Designing a helical minibinder against a Clostridiaceae nucleotidase

How do you cover a surface where oily side chains sit among charged ones? This site on a Clostridiaceae nucleotidase mixes aromatic and aliphatic residues with lysines and arginines. Burying nonpolar surface is generally favorable, but stripping water from a charge is costly unless a partner takes its place.

Target sequence: MRLNICVDIDGTITDPYYWLKDINEYFKSDLKPEGLVKFDVCRVLNIPEEDYDVFYDLKGEQIHRECVPRPYASEVIKELSKQHNIYFVTARPEKYREVSQRWLDDNGFIGKLFMVGGHDKVGQAKELNCDYFIEDRYRNAVKLAQSGINVFLIDTNYNRYPLIENMKRVNDWMDIKREFDKVENIAS

Starting minibinder, 66 residues: GKSPSQRVIEYGASKIAKVESVLELFAVLRELLGIANKYLDPEDAEKVNDFVFEVITEGNSSGFIF

Folding the sequences together gives this model.
């Protein structure tokens, strides 16, 4: 059975904290993964959103170019791509399309890239007839799950909130592989 | 009159004021998300979801690269 699998980029196929060094250097801070149990860096650092926007404009391309893959993400996705459609659905602004595509290629990620920017991931997922959406951000996972899409929420310090209908927590990409093995065995 | 989302949010805020543990808080949050999903139209559901996200301080900005 061929599934349509949508996959977020930042925090899902990348290390969730790959940007932390750049934030700490720019804002003269000492954030650590252990302290990021809440996703809102501007509130943690007590800085205006405008200051974060300036930072991202200055450093965003470099940060995306140098982002670190999660263990086994590209290998599991490559295996899934032999039987399923893989769509990368990212909120990154359109201006980062080229650096994002190059990063995917350089790290062996097989799938089609969709830049939704500030637009609705639910809308894009429905256009793609998404069967499973893999996400790290709780807010996005809730909206997708409420729309009837099956969501794998990949465990991270900042997303340990209650699961709802259509949402399942997964620990890592090997756990994701095991889940799709189950789905494929039931279908066969 | 109060909108359906405003009534649900007031209900949720009242219960949150009485919780004594993280487990009780999470039970309330799960209930509010369930009400939004099952009983509210999309516009009102979004307002209730946003209240939940604010309680857990998961803003829609800006602290992170998408």
């Amino acid at each position: 059975m061929r599934l349509n699998i949508c996959v977020d980029i930042d925090g899902t196929i990348t290390d969730p904290y790959y940007w932390l060094k750049d934030i700490n250097e720019y804002f003269k801070s000492d954030l650590k993964p252990e302290g990021l149990v809440k996703f809102d860096v501007c509130r943690v650092l007590n800085i205006p959103e405008e200051d974060y926007d300036v930072f991202y404009d200055l450093k965003g391309e470099q940060i995306h170019r140098e982002c670190v893959p999660r263990p086994y993400a590209s290998e599991v996705i490559k295996e899934l791509s032999k039987q399923h459609n893989i769509y990368f659905v990212t909120a990154r602004p359109e201006k980062y399309r080229e650096v994002s595509q190059r990063w995917l290629d350089d790290n062996g990620f097989i799938g089609k890239l969709f830049m939704v920017g500030g637009h609705d991931k639910v809308g894009q997922a429905k256009e793609l007839n998404c069967d499973y959406f893999i996400e790290d951000r709780y807010r996005n996972a809730v909206k997708l799950a409420q729309s009837g899409i099956n969501v794998f929420l990949i465990d991270t310090n900042y997303n340990r909130y209650p699961l709802i209908e259509n949402m399942k927590r997964v620990n890592d990409w090997m756990d994701i592989k095991r889940e799709f093995d189950k789905v494929e065995n039931i279908a066969s | 009159g109060k909108s359906p989302s405003q009534r649900v949010i007031e209900y949720g805020a009242s219960k949150i004021a009485k919780v004594e543990s993280v487990l009780e808080l999470f039970a309330v949050l799960r209930e509010l998300l369930g009400i939004a999903n099952k009983y509210l139209d999309p516009e009102d559901a979004e307002k209730v979801n946003d209240f939940v996200f604010e309680v857990i301080t998961e803003g829609n900005s800006s602290g992170f690269i998408f």

In the starting model, binder helix 2 lays F26 against target Y161 and P162, and L33 against target V142 and I164. Helix 3 sets F53 against target Y138, R139 and V142, then gives way to a tail loop. All structures and outcomes here are computed, so each verdict reflects a prediction and not a measurement. Every mutant is made from, and compared with, the best design so far.

Will T57→E/F66→N let the binder engage the target more strongly in the model?

Result: Yes, it is predicted to bind far more strongly, and both mutations carry forward. On helix 3, E57 lies against target K38 as threonine did, but brings a complementary charge, which may help. In the tail, N66 has no steady partner, and positions 65 and 66 both leave target Y56. The effects of the two mutations cannot be separated.

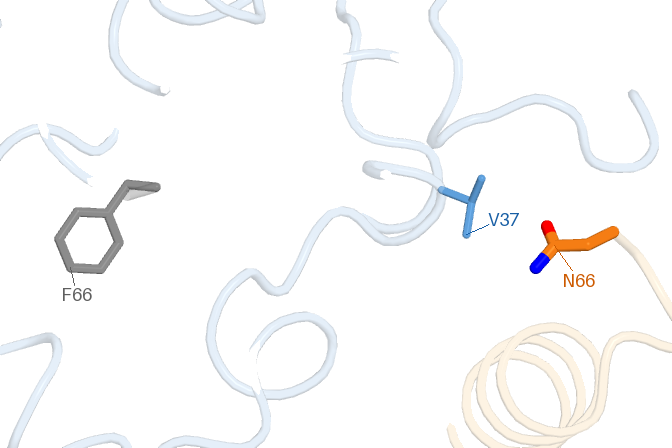
F66→N near target V37, with the old binder overlaid on the new pose; the old side chain is gray, the new one orange and target residues blue. The close-ups each come from a single predicted structure, whose polar contacts are dashed; the text goes by what most predictions agree on, which may be fewer bonds.

Can you tell whether A45→R/N66→R damages the modelled interface?

Result: No, predicted binding benefits, and this becomes the best design so far. Neither old side chain had a steady partner. Now R45 on helix 3 reaches target Q146, R66 rests on target W19, and binder N60 meets target R139. Arginine's long reach may be useful at either position.

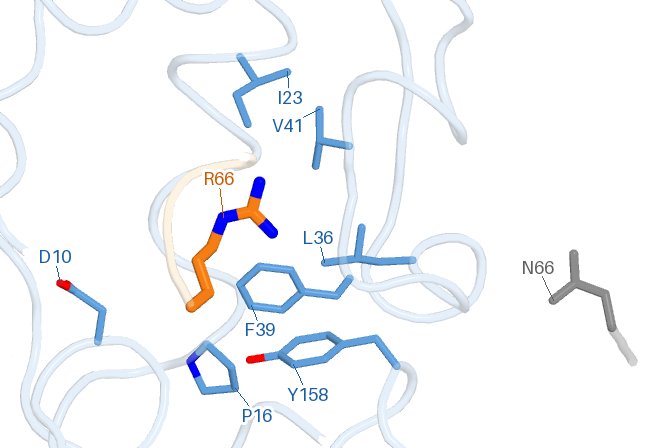
N66→R with target D10, P16 and F39, the old binder overlaid on the new pose.

Does the R30→I/I65→K mutant gain or lose predicted affinity?

Result: It loses predicted affinity and is set aside. On helix 2, I30 still touches target P162 but cannot reproduce arginine's hydrogen bond to the target L163 backbone. In the tail, K65 makes a backbone hydrogen bond to target Y52, where isoleucine only grazed the surface. These contacts do not clearly explain the decline.

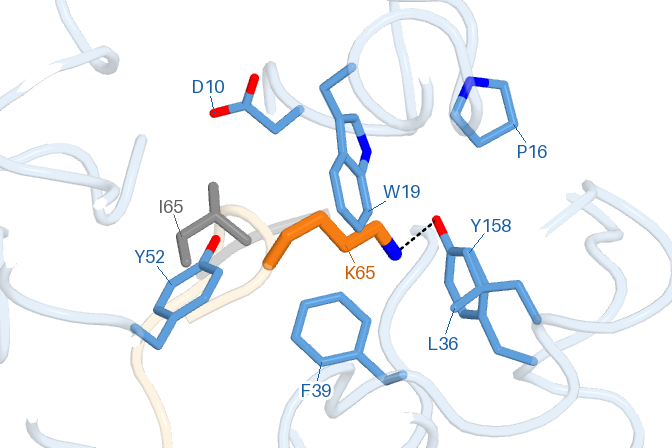
I65→K with target D10, W19, F39 and Y52.

Is L33→I/N60→A/R66→H expected to make the binder hold on more strongly?

Result: No, predicted binding is far weaker, so the mutations are dropped. I33 keeps target I164 but loses V142, perhaps because isoleucine branches closer to the backbone than leucine. A60 gives up the hydrogen bond to target R139, and H66 leaves target W19. The binder shifts, breaking salt bridges to target K38 and R137. Any of the three mutations could contribute.

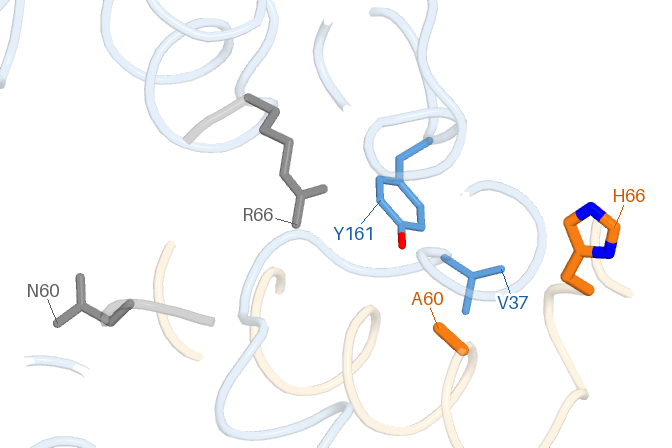
R66→H and N60→A with target V37 and Y161, the old binder overlaid on the new pose.

Would you expect N37→G to harm the interface?

Result: No, computed binding improves, and G37 is kept. Asparagine on helix 2 lay against target Q146, which glycine hardly reaches. Binder L33 now makes a backbone hydrogen bond to that glutamine, and F64 meets target I63. Glycine usually destabilizes helices, but removing the side chain here may let the glutamine approach the binder's backbone.

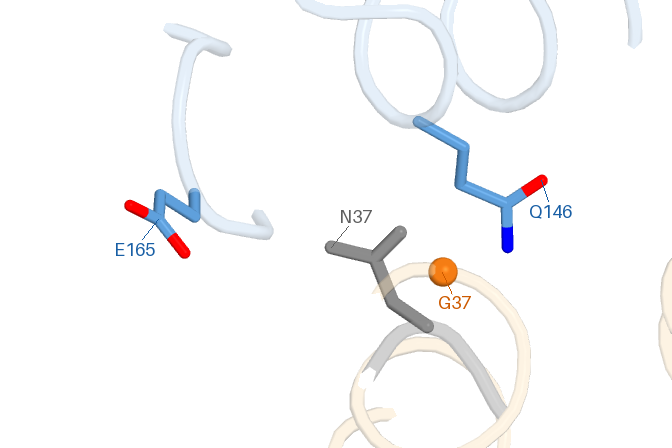
N37→G with target Q146 and E165.

Does predicted affinity rise or fall with F53→R/E58→K/G59→P?

Result: Predicted affinity falls steeply, and the best design so far stands. All three mutations lie on helix 3. The ring that covered target Y138, R139 and V142 becomes a positive charge near target R43. K58 loses glutamate's salt bridge to target R137, and P59 loses glycine's backbone hydrogen bond to the same residue. The binder moves, pulling F26 off target Y161 and P162. Charge repulsion, lost packing and a proline-strained helix are all plausible causes.

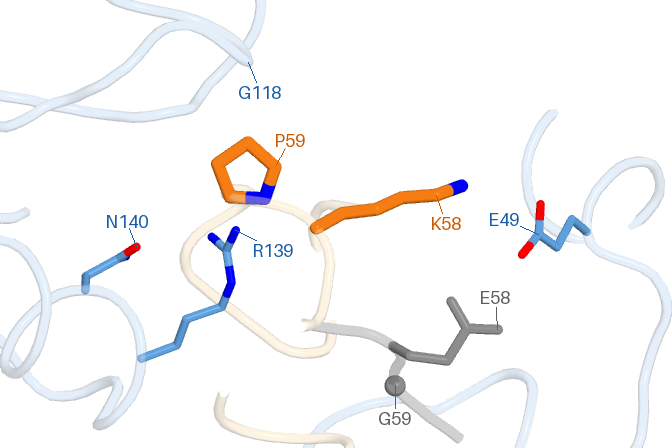
E58→K and G59→P with target E49 and R139, the old binder overlaid on the new pose.

Will R45→Y/F64→I/I65→V strengthen the modelled interaction?

Result: No, it is predicted to be much weaker, and the mutant is discarded. Y45 loses arginine's contact with target Q146. In the tail, I64 adds target F55, Y56 and H64, while V65 trades target D10 for R92. Yet the binder shifts, and L33 parts from target V142 and Q146. Extra tail packing apparently cannot offset disturbed helix contacts.

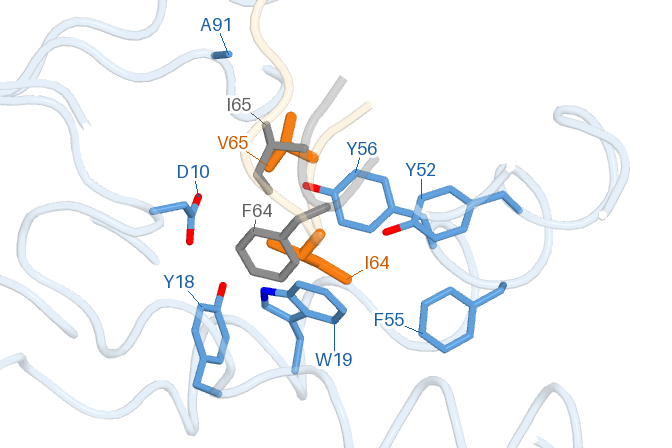
F64→I and I65→V with target W19, F55, Y56 and A91.

Does L33→R damage the predicted interface?

Result: Yes, predicted binding suffers badly, so leucine stays. L33 nestles against target Y138, V142 and I164, with a backbone hydrogen bond to target Q146. The mutant cannot be placed reliably, leaving its contacts unknown. Since this mutation comes alone, a reasonable inference is that the nonpolar patch cannot accommodate a long, charged side chain.

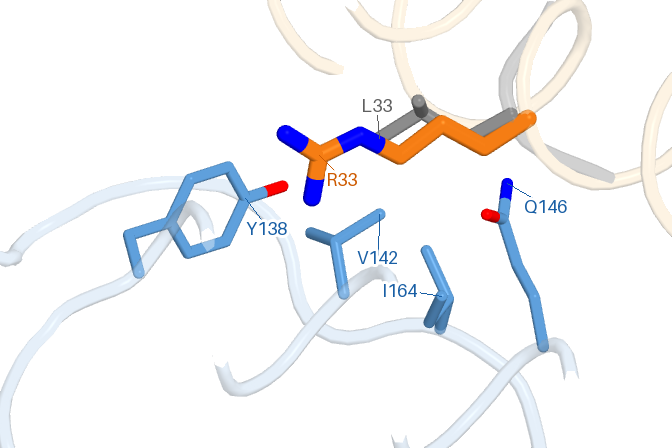
L33→R with target Y138, V142, Q146 and I164, the mutant overlaid on the earlier pose.

Is the L33→D/E54→Y/E57→Y mutant expected to gain or lose affinity?

Result: It loses a great deal of predicted affinity and is not kept. Its position on the target is uncertain, so we can reason only from the old contacts. Aspartate puts a charge where leucine met the nonpolar patch, and the tyrosines remove the acids that paired with target R43 and K38. Either change could be costly.

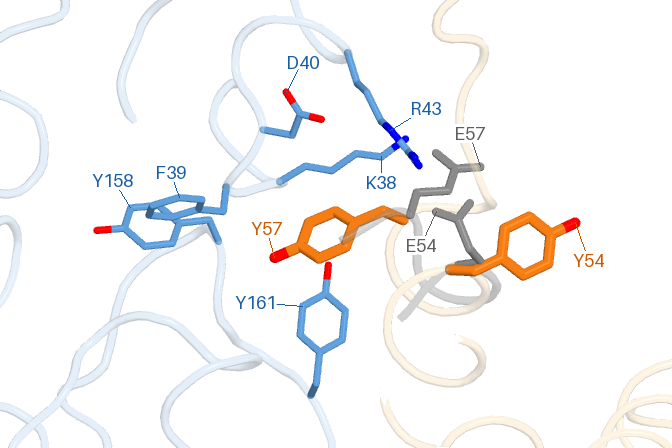
E54→Y and E57→Y with target K38, F39 and R43, the mutant overlaid on the earlier pose.

Will N49→E/G59→Y/G63→I give the binder a firmer predicted grip?

Result: No, the predicted grip is far weaker, and nothing carries forward. E49 exchanges a hydrogen bond to target Q146 for contact with target V142 and a salt bridge to target K143. The glycines' backbone hydrogen bonds to target R137 and Y52 vanish, and as the binder shifts, D50 and E54 lose their salt bridges. The bulkier replacements may not fit where the glycines sat.

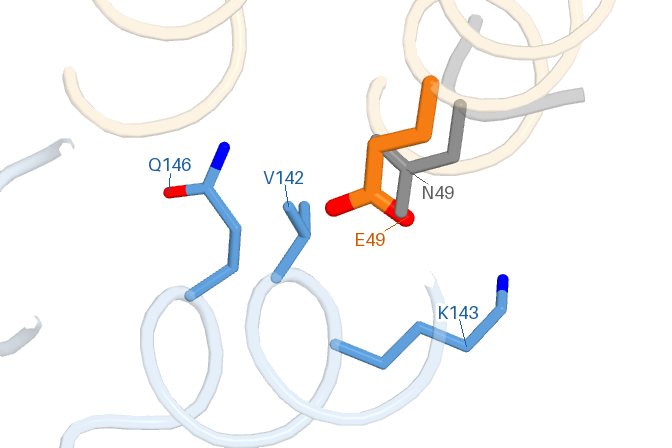
N49→E with target V142, K143 and Q146.

Can you say whether F26→R/E57→D hurts the modelled interface?

Result: Yes, binding is expected to suffer, and both mutations are dropped. R26 keeps target P162 and hydrogen-bonds to the target R160 backbone, but loses phenylalanine's contact with target Y161. D57 retains the salt bridge to target K38 and adds target R43, while F64 leaves target W19. Lost aromatic packing at position 26 seems the likelier cause, though it is not tested alone.

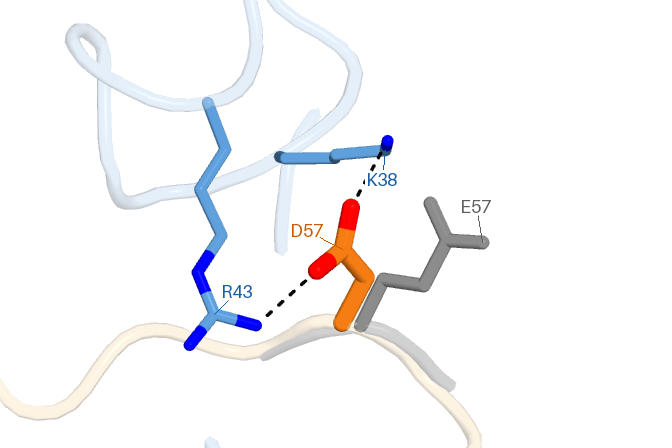
E57→D with target K38 and R43.

Which way does predicted affinity move with F53→Y/F64→H?

Result: Predicted affinity drops, so both phenylalanines stay. Y53 keeps target Y138 and R139 but loses V142, and H64 lets go of target D10, W19, Y52 and I63. The binder shifts, separating E57 and E58 from their salt-bridge partners. More polar rings may suit one or both positions less well.

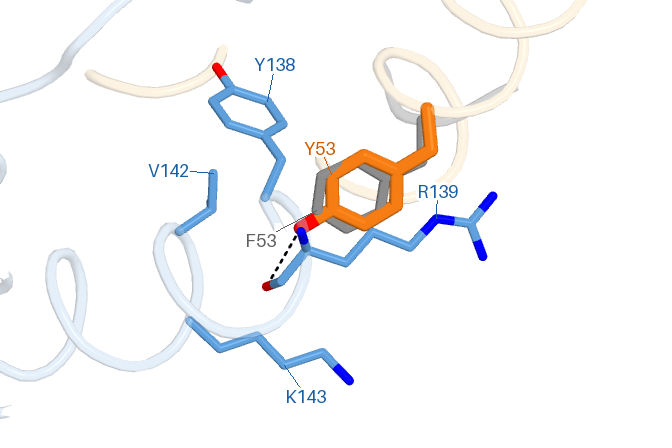
F53→Y with target Y138, R139 and V142.

Will R30→F/E58→A let the binder engage more strongly in the prediction?

Result: No, computed binding is far weaker, and the mutant is set aside. F30 touches target P162 and I164 but lacks the hydrogen bond to target L163. A58 gives up glutamate's contacts with target F39, R137 and R139. With the binder displaced, salt bridges to target K38 and R43 also break. Removing an acid beside this basic surface may matter, although F30 could share the blame.

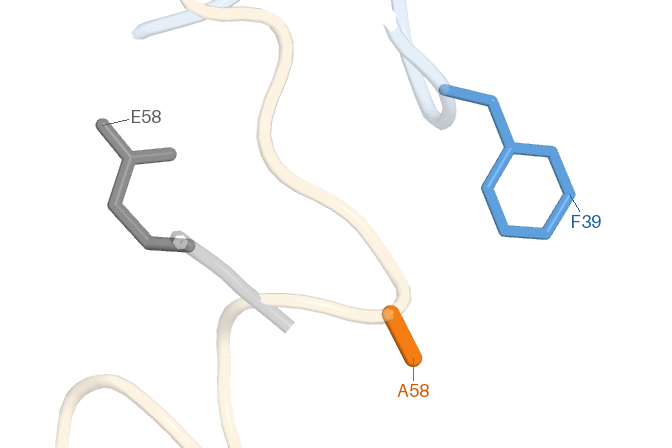
E58→A with target F39, the old binder overlaid on the new pose.

Would you expect R30→K to damage the interface?

Result: No, predicted binding holds about level, and the best design so far is unchanged. Lysine preserves the positive charge and the contact with target P162, but not the hydrogen bond to the target L163 backbone. That bond therefore looks dispensable, and its loss probably does not explain the mutants carrying I30 or F30.

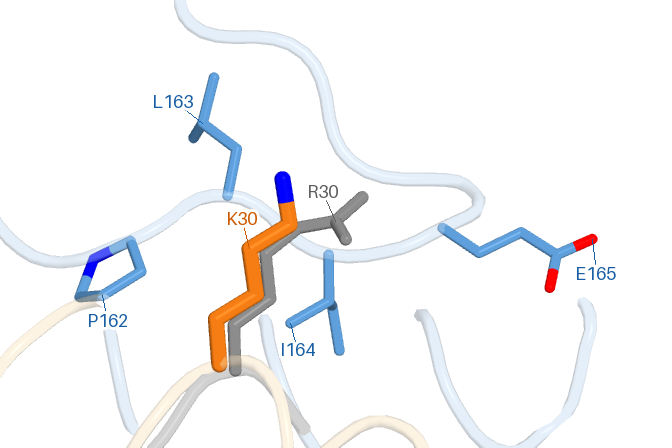
R30→K with target P162, L163 and I164.

Does the E57→D/S62→D/F64→R mutant gain or lose computed affinity?

Result: Neither; computed affinity is about the same, and the mutations are not adopted. D57 again pairs with target K38 and R43, while D62, like serine, only skims the target. R64 replaces phenylalanine's packing with a salt bridge to target D53. Either position 64 tolerates very different chemistry, or gains and losses cancel.

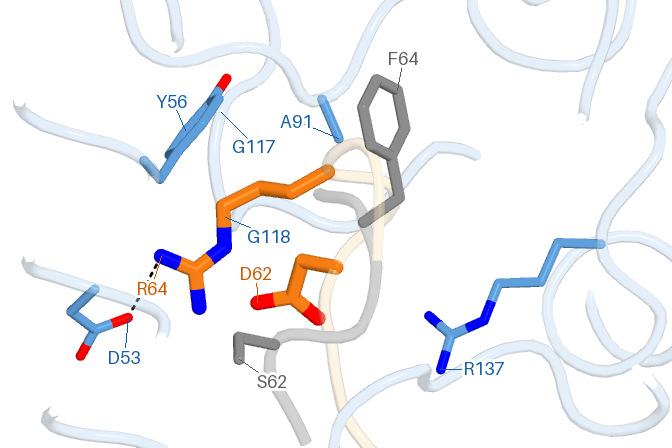
F64→R and S62→D with target D53, A91 and R137, the old binder overlaid on the new pose.

Will R30→K/S61→D/R66→N make the modelled binding stronger?

Result: Yes, predicted binding is stronger, and all three mutations are kept. Late in helix 3, serine's hydrogen bond to target D40 gives way to salt bridges from D61 to target K38 and R43. N66 touches target V37 where arginine paired with target D53, and K30 makes only glancing contact. The binder resettles with F53, I56 and E57 against target F39, although D50 loses its salt bridge to target R139 and E57 leaves target K38. Since R30→K alone was neutral, the new acid is a plausible contributor, but its effect is not isolated.

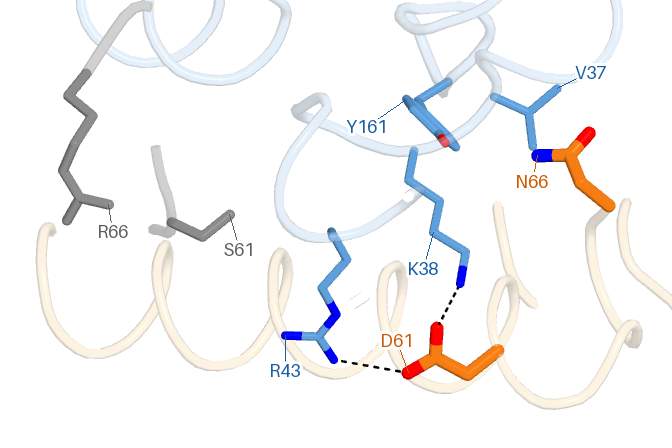
R66→N and S61→D with target V37, K38 and R43, the old binder overlaid on the new pose.

Can you tell whether A36→L/F53→H harms the predicted interface?

Result: Yes, predicted binding suffers greatly, and neither mutation is kept. On helix 2, alanine only brushed target Q146, and L36 finds no steady partner. H53 abandons target F39, Y138, R139 and V142 for R43, and the binder sits in a different orientation. The smaller, more polar ring is the likelier cause.

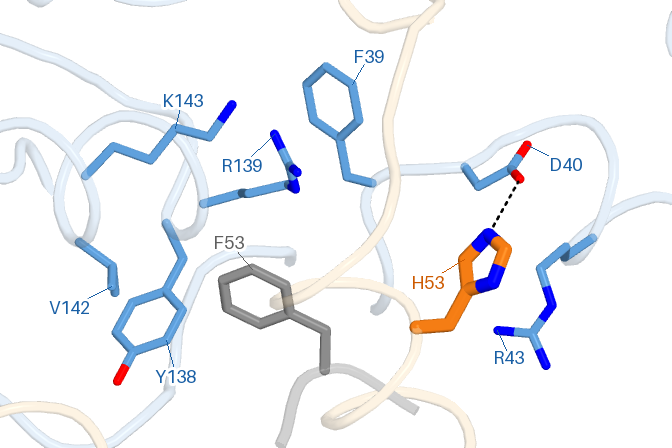
F53→H with target F39, R43, Y138, R139 and V142.

The best design overall carries R30→K/N37→G/A45→R/T57→E/S61→D/F66→N. It is predicted to bind far better than the start, and its interface is modelled with confidence.

Final sequence: GKSPSQRVIEYGASKIAKVESVLELFAVLKELLGIAGKYLDPEDREKVNDFVFEVIEEGNDSGFIN

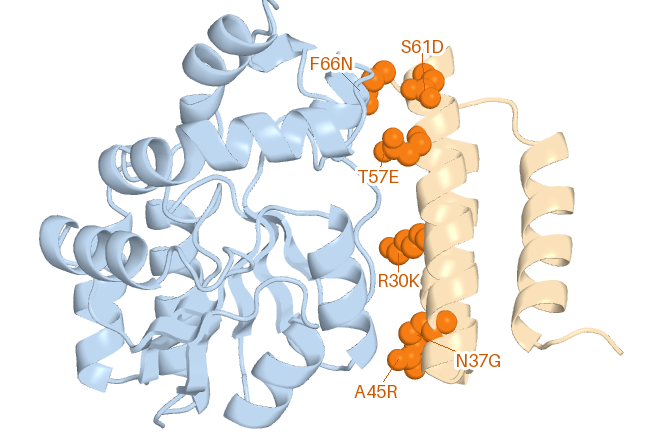
The final complex, with the target pale blue, the binder pale orange and side chains that differ from the start as orange spheres.

What, then, does this target want? The predictions favor a nonpolar center: binder L33 on target V142 and I164, F53 on target F39, Y138, R139 and V142, F26 on target Y161 and P162, and I56 on target F39, Y138 and Y161. Around it they favor acids at binder positions 54, 57 and 61, facing the basic patch of target K38, R43 and R139. Near target Q146, the preferred arrangement is a long arginine at binder position 45, a hydrogen-bonding asparagine at 49 and glycine at 37. Binder position 30 accepts arginine or lysine, and the tail's contacts vary too much to set a firm rule.

The predictions argue against a charge at binder position 33. Less directly, because those mutations came in groups, they also disfavor polar replacements for F26 or F53, removing the acids of helix 3, and proline or bulky residues in place of G59 and G63. A new local contact seldom appears to repay the loss of the central packing.